Side-chain choices for a minibinder against a two-component response regulator

The site on this target, a two-component response regulator from Alphaproteobacteria, mixes exposed hydrophobic side chains with many acidic ones across a largely helical surface. The chemical problem is to cover such a surface when burying its nonpolar parts also takes water away from the charged and polar groups beside them. The binder is a 93-residue minibinder that meets the site with two helices. All structures and binding effects described here are computed predictions, and none has been measured.

Target sequence: MRGTEPEDLRILIVEDEFLIALELESSLLDAGYKVVGIAVTATEAVAMARAEQPNLAVMDIRLADRTDGVEAAIELFGMFGIRSIFASAHADEETRKRAAPARPIGWVQKPYSADALIRVIRDFCN

Starting binder sequence: MSEEERRRLEGRLEELYAEKAKYLPIIHRYWVELKRLFRKIEELEAIGDEEAKELLEVYKEAYARVKKENKEWKKKAHPVMKEIEQIKAKLAQ

Structure prediction before any mutation:
Amino acid sequence: MRGTEPEDLRILIVEDEFLIALELESSLLDAGYKVVGIAVTATEAVAMARAEQPNLAVMDIRLADRTDGVEAAIELFGMFGIRSIFASAHADEETRKRAAPARPIGWVQKPYSADALIRVIRDFCN
Amino acid sequence: MSEEERRRLEGRLEELYAEKAKYLPIIHRYWVELKRLFRKIEELEAIGDEEAKELLEVYKEAYARVKKENKEWKKKAHPVMKEIEQIKAKLAQ
Repeated sequence: MRGTEPEDLRILIVEDEFLIALELESSLLDAGYKVVGIAVTATEAVAMARAEQPNLAVMDIRLADRTDGVEAAIELFGMFGIRSIFASAHADEETRKRAAPARPIGWVQKPYSADALIRVIRDFCN
Repeated sequence: MSEEERRRLEGRLEELYAEKAKYLPIIHRYWVELKRLFRKIEELEAIGDEEAKELLEVYKEAYARVKKENKEWKKKAHPVMKEIEQIKAKLAQ
């Protein structure tokens, strides 16, 4: 990932809330990144990762179908080597410990600004 | 920022929200349909018999078509959403 140009990033969004996912997609496209899809469950995220081969995920911790975003991120890393940026309304110490096996590249607090998310991506790619 | 510029930006923002309101319900309907189609595809893949495989191709074609149509509507909405965020950022200063 380090040294990756913006046009080389293929981002999977994992977010089950329509308006949040749409705003996030818009922000990533405006920053020059590619968005390969929007998954609303862990199962969909794995299927899209297999099909589209993203190299980064933006992961909502809470998904509507009670799927755990942390577990989804762990699966994505273990199966495909895909690392994640977590988006969370809160990320206490316990949540961060649970997420460690996914080797997250960063965290943004919901509601997140485009600048905050892009900064995390840029810090990782440099 | 001057008071005149703030009022201009607030007026522009109202116009942009009205425009966004034209696109959001359409994009939302596509979002719901895409979720429904994906779930059906998952169900058919799990069954896996010959009848399910034939139906799967129909659903995959529908998914691709709906996804393409939704992408075209999102292309109309994204510039509006971008300008809204730019104005909100200026007004927050």

Each mutant is made from the best design so far and compared with it, beginning with the starting design.

H78N changes a histidine on the binder's second helix that rests against the target's Ser26. The mutant underperforms in silico. Asparagine only grazes Ser26, which suggests that the smaller amide cannot fill the space the ring occupies. His78 stays.

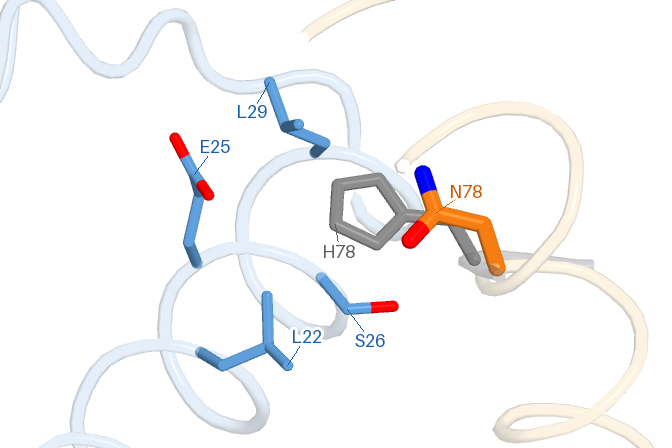
H78N beside target Leu22, Glu25, Ser26 and Leu29, with the old side chain in gray, the new one in orange and target residues in blue. Throughout, dashed lines are the polar contacts of just the one model drawn; the text follows the consensus of the predictions, so the two can differ.

On the binder's first helix, His28 lies against the target's Phe18, and H28Y gives it a larger ring. Predicted binding is essentially unchanged. Tyrosine meets the same phenylalanine, so either ring seems to serve, and the edit is not carried forward.

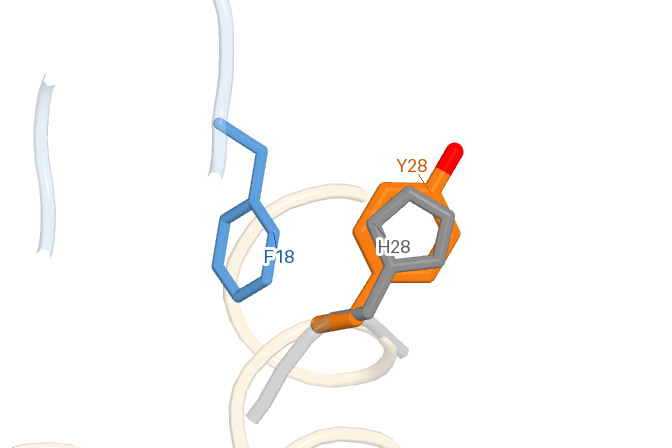
H28Y next to target Phe18.

M81N puts a short amide in place of a second-helix methionine that lies across the target's Leu22, Glu23 and Ser26. The result is a large predicted loss. Asn81 holds no lasting contact, and the salt bridge from binder Lys20 to target Glu23 disappears. Binder His78 gains a hydrogen bond to target Asp30, apparently too little to replace the methionine's nonpolar packing.

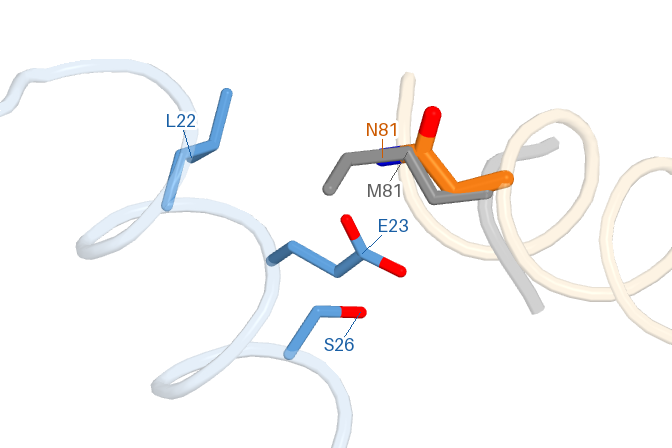
M81N with target Leu22, Glu23 and Ser26.

H28G removes the binder ring that leans on the target's Phe18. Predicted binding is reduced. Glycine hardly reaches the phenylalanine, and it also tends to destabilize helices. Since tyrosine is tolerated, the position probably needs some bulk against Phe18 more than it needs histidine itself.

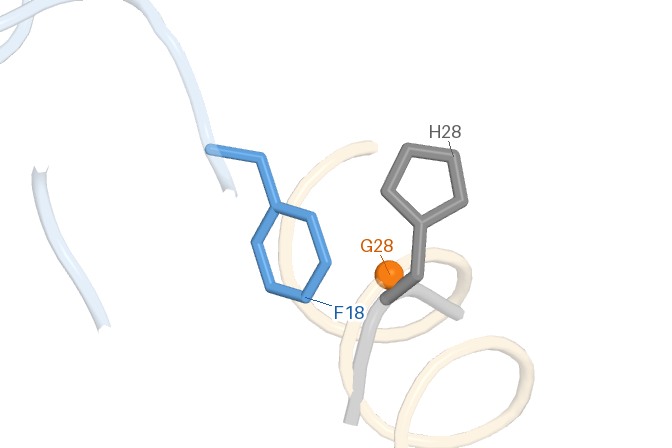
H28G next to target Phe18.

With M81S, a small hydroxyl side chain replaces the methionine covering target Leu22, Glu23 and Ser26. This mutant underperforms by a wide margin in silico. Ser81 makes no consistent contact, while at the target's Asp30 binder His78 gains packing and a hydrogen bond and binder Lys82 loses its contact. As with asparagine, a short polar group seems unable to cover this patch.

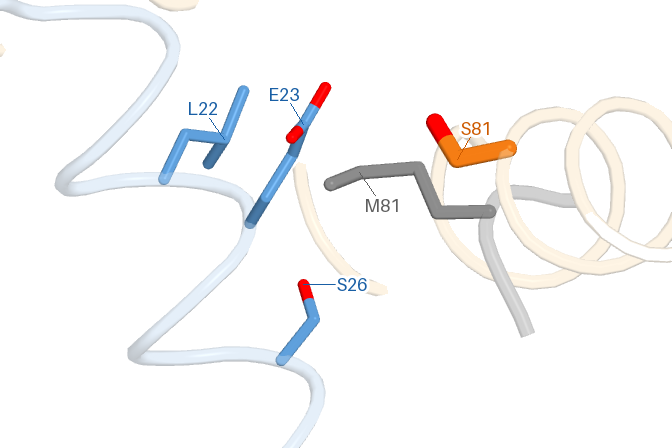
M81S with target Leu22, Glu23 and Ser26.

R39K exchanges one positive residue for another on the first helix, where Arg39 has no persistent contact with the target. There is no appreciable change in predicted binding. Lysine does not engage the target either, which likely explains the indifference, and Arg39 is retained.

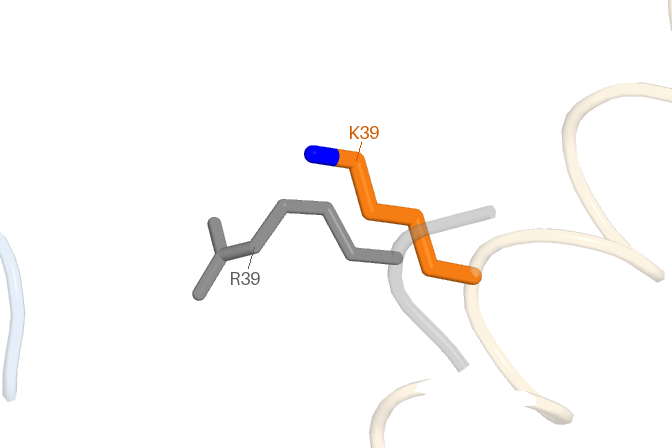
R39K, with no target residue near enough to be drawn.

K67F places an aromatic ring on the second helix, where lysine only brushes the target's Val36 and Glu52. The mutant outperforms the starting design in silico. Phe67 itself just skims Val36, although binder His78 gains a hydrogen bond to the backbone of target Ser26 and a contact with Leu29. The contacts at position 67 do not explain the result, and a small shift in how the helix sits is only a possibility. K67F is carried forward.

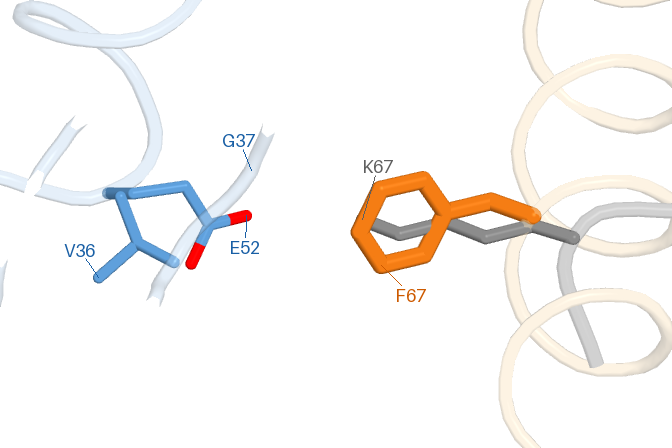
K67F near target Val36, Gly37 and Glu52.

Binder Phe38, on the first helix, covers the target's Thr43, Glu44 and Ala47, and F38G deletes its side chain. Predicted binding is sharply reduced. Glycine keeps none of these contacts, and a new hydrogen bond from binder His78 to target Ser26 does not make up for them. Lost packing is the likely cause, perhaps compounded by a more flexible helix.

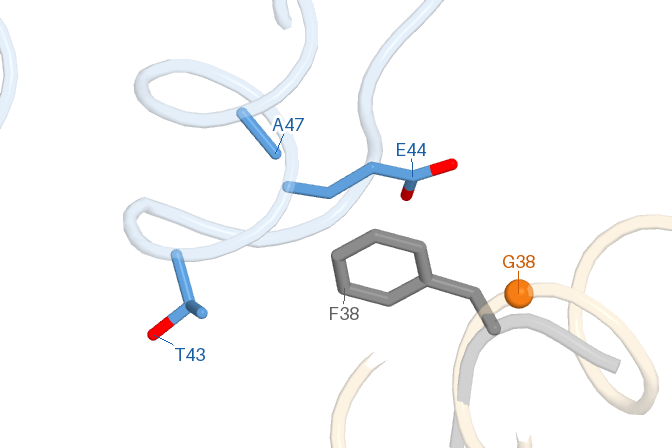
F38G with target Thr43, Glu44 and Ala47.

W31Y substitutes a smaller aromatic residue for the first-helix tryptophan that sits among target Asp16, Phe18, Ala21, Ile38 and Val40. A large predicted loss follows. The mutant cannot be placed reliably on the target, so no new contacts can be assigned. The broad indole may be needed to span these residues and set the binder's position.

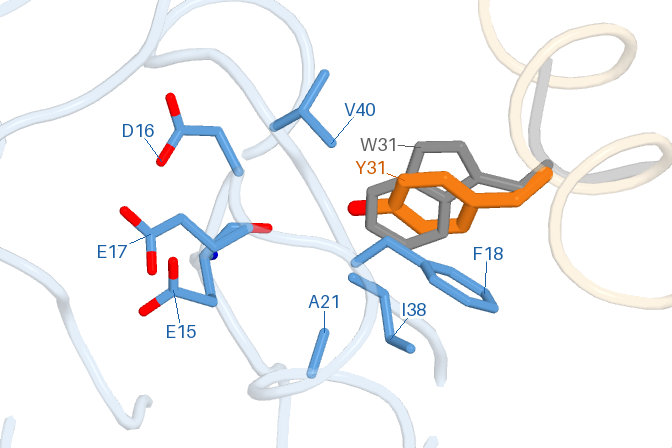
W31Y among target Glu15, Asp16, Glu17, Phe18, Ala21, Ile38 and Val40.

M81L keeps a hydrophobic residue where methionine meets target Leu22, Glu23 and Ser26, but makes it shorter and branched. The mutant underperforms the best design so far in silico. Leucine holds on to Leu22 and Ser26 and gives up Glu23. The penalty is milder than those of asparagine and serine in the starting design, suggesting that both nonpolar character and reach matter.

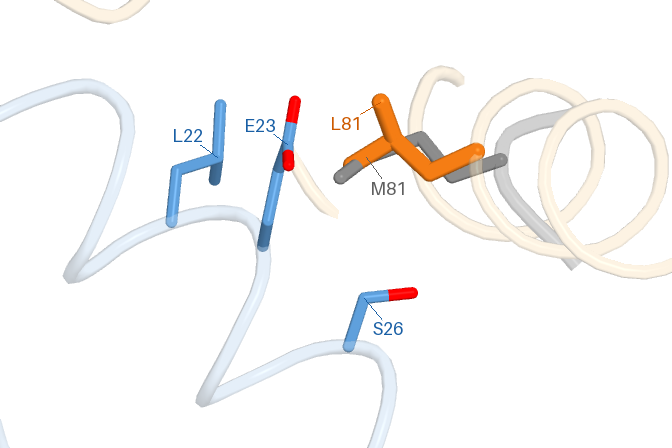
M81L with target Leu22, Glu23 and Ser26.

K35R alters a first-helix lysine that rests on the target's Val40. Predicted binding is improved. Arginine keeps that contact and adds a salt bridge to target Glu44 and a hydrogen bond to the backbone of target Ile38. Its longer side chain and branched guanidinium group probably reach partners that lysine misses. The best design so far is now K35R/K67F.

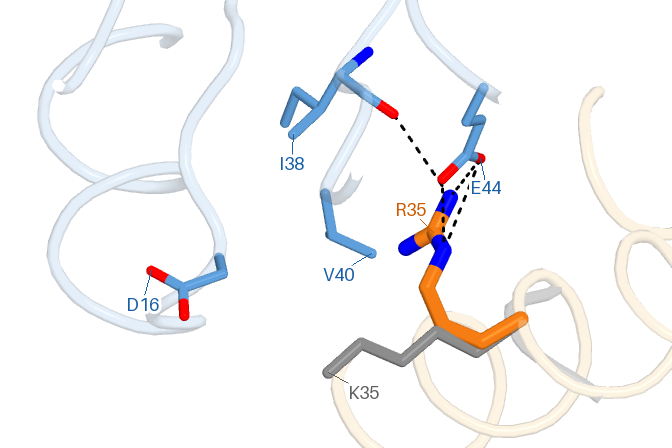
K35R near target Asp16, Ile38, Val40 and Glu44.

W31L brings an aliphatic side chain to the position where tryptophan now touches target Asp16, Glu17, Phe18, Ala21, Ile38 and Val40. In silico, the mutant underperforms severely. As with tyrosine, no trustworthy bound arrangement emerges. It appears that neither hydrophobicity nor aromaticity is enough here without the size and shape of the indole.

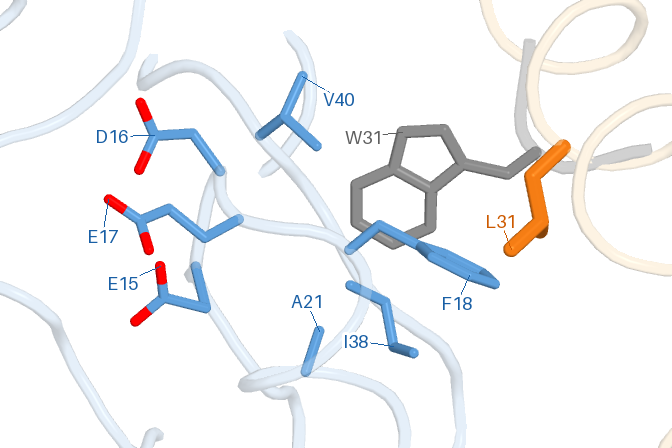
W31L laid onto the earlier design's pose, with target Glu15, Asp16, Glu17, Phe18, Ala21, Ile38 and Val40.

In the best design so far, binder His78 lies against target Ser26 and hydrogen bonds to its backbone and to target Asp30. H78M makes this position nonpolar, and the predicted loss is large. Methionine contacts Ser26 and Leu29 on the target but forms neither hydrogen bond, so packing alone seems insufficient.

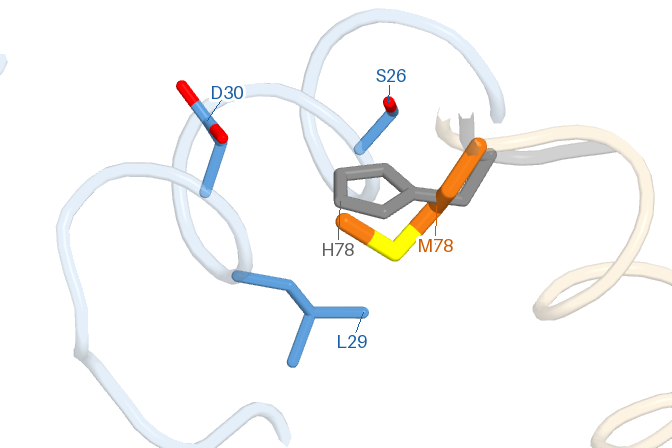
H78M beside target Ser26, Leu29 and Asp30.

H78S offers a small hydroxyl in place of the same histidine, with its links to target Ser26 and Asp30. Predicted binding is greatly reduced. Serine can form hydrogen bonds, but here it has no sustained contact with the target. Taken with asparagine and methionine, this suggests that histidine suits the position by combining reach with polar atoms.

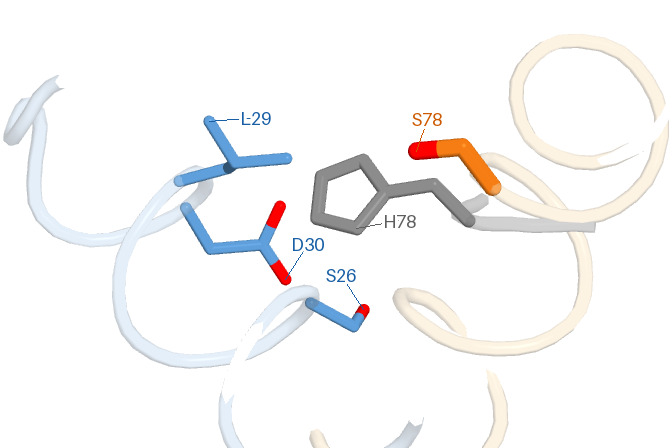
H78S beside target Ser26, Leu29 and Asp30.

F38I trades the binder ring over target Thr43, Glu44 and Ala47 for a branched aliphatic group. The mutant falls far behind in silico. Isoleucine touches only Glu44, presumably because its compact shape cannot spread over the surface as a flat ring does. Binder His78 also loses its hydrogen bond to the backbone of target Ser26.

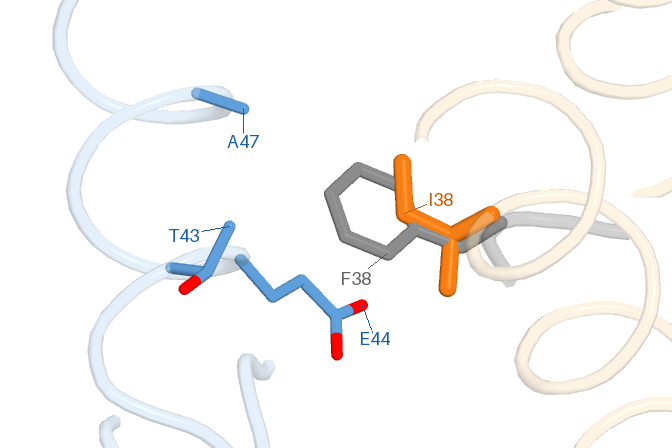
F38I with target Thr43, Glu44 and Ala47.

K20E reverses the charge of a first-helix lysine that forms a salt bridge with the target's Glu23. Predicted binding stays about level. Glu20 has no regular partner on the target, but binder Ile27 picks up target Leu22, and binder Glu85 no longer sits close to the like charge of Glu23. These shifts may offset the lost bridge, or the bridge may contribute little in the first place. Lys20 is kept.

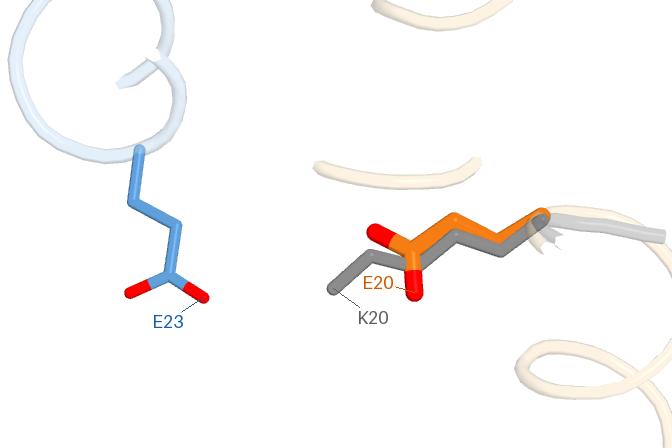
K20E near target Glu23.

F38K sets a positive charge where the binder's phenylalanine covers target Thr43, Glu44 and Ala47. The outcome is a steep predicted loss. Lysine lies against Glu44 without forming a salt bridge. Elsewhere, binder Trp31 loses target Asp16 and Glu17, and binder His78 loses its bond to the backbone of target Ser26. Together with glycine and isoleucine, this points to a need for broad ring packing that an opposite charge does not satisfy.

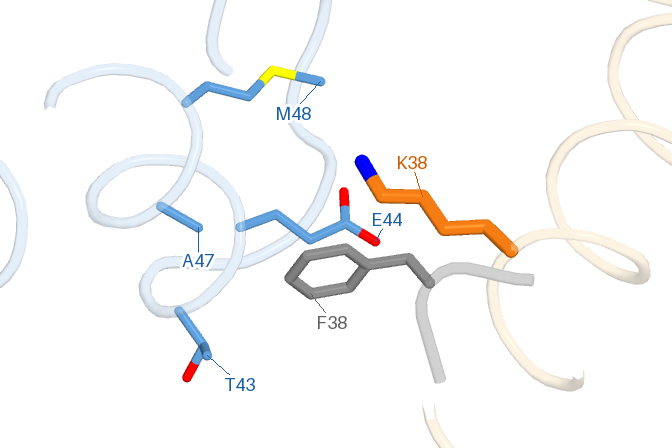
F38K with target Thr43, Glu44, Ala47 and Met48.

E85R reverses the charge of a second-helix glutamate that sits near the target's Glu23. The edit brings a predicted gain. Arginine forms salt bridges with target Glu23 and Asp30, hydrogen bonds to both the side chain and backbone of Ser26, and lies along Ser26 and Ser27. Binder His78 gives up its own bond to that backbone. Replacing a repulsion with this polar network probably outweighs the cost, and the edit is kept.

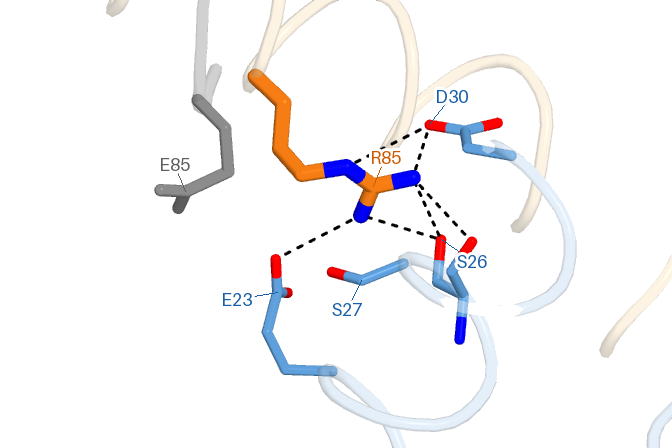
E85R with target Glu23, Ser26, Ser27 and Asp30.

The best design overall is K35R/K67F/E85R. It far outperforms the starting design in silico, and its interface is predicted with confidence.

Its sequence: MSEEERRRLEGRLEELYAEKAKYLPIIHRYWVELRRLFRKIEELEAIGDEEAKELLEVYKEAYARVFKENKEWKKKAHPVMKEIRQIKAKLAQ

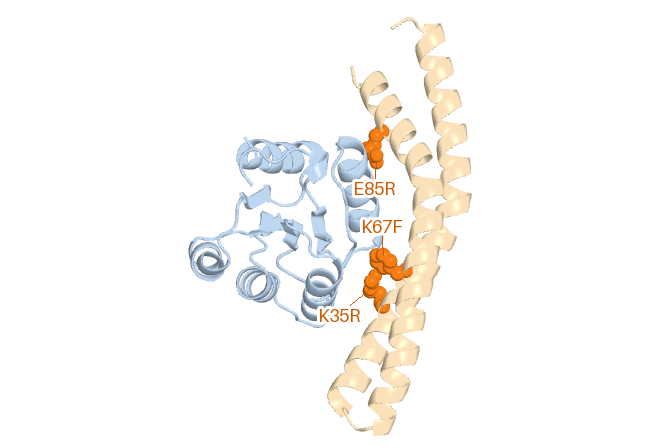
The whole complex, with the target in pale blue, the binder in pale orange and the side chains of K35R/K67F/E85R as orange spheres.

The predictions favor a binder with large, well-fitted nonpolar side chains at positions 31, 38 and 81. Trp31 spans the target surface around Phe18, Ala21, Ile38 and Val40, Phe38 covers target Thr43, Glu44 and Ala47, and Met81 reaches across target Leu22, Glu23 and Ser26. Binder position 78 does best with histidine, which can both pack and hydrogen bond near target Ser26. Position 28 accepts either histidine or tyrosine against target Phe18.

Around that core, the predictions favor arginine where it can reach the target's acids, at binder position 35 facing Glu44 and at position 85 between Glu23 and Asp30. Phenylalanine is preferred to lysine at binder position 67, for reasons that remain unclear, while the edits tried at positions 20 and 39 make little difference. They argue against smaller side chains at 31 and 81, giving up the ring at 38 or 78, glycine at 28, and leaving an acid at 85. On this acidic target, positive charge is expected to help where it adds well-placed polar contacts and leaves the nonpolar packing intact.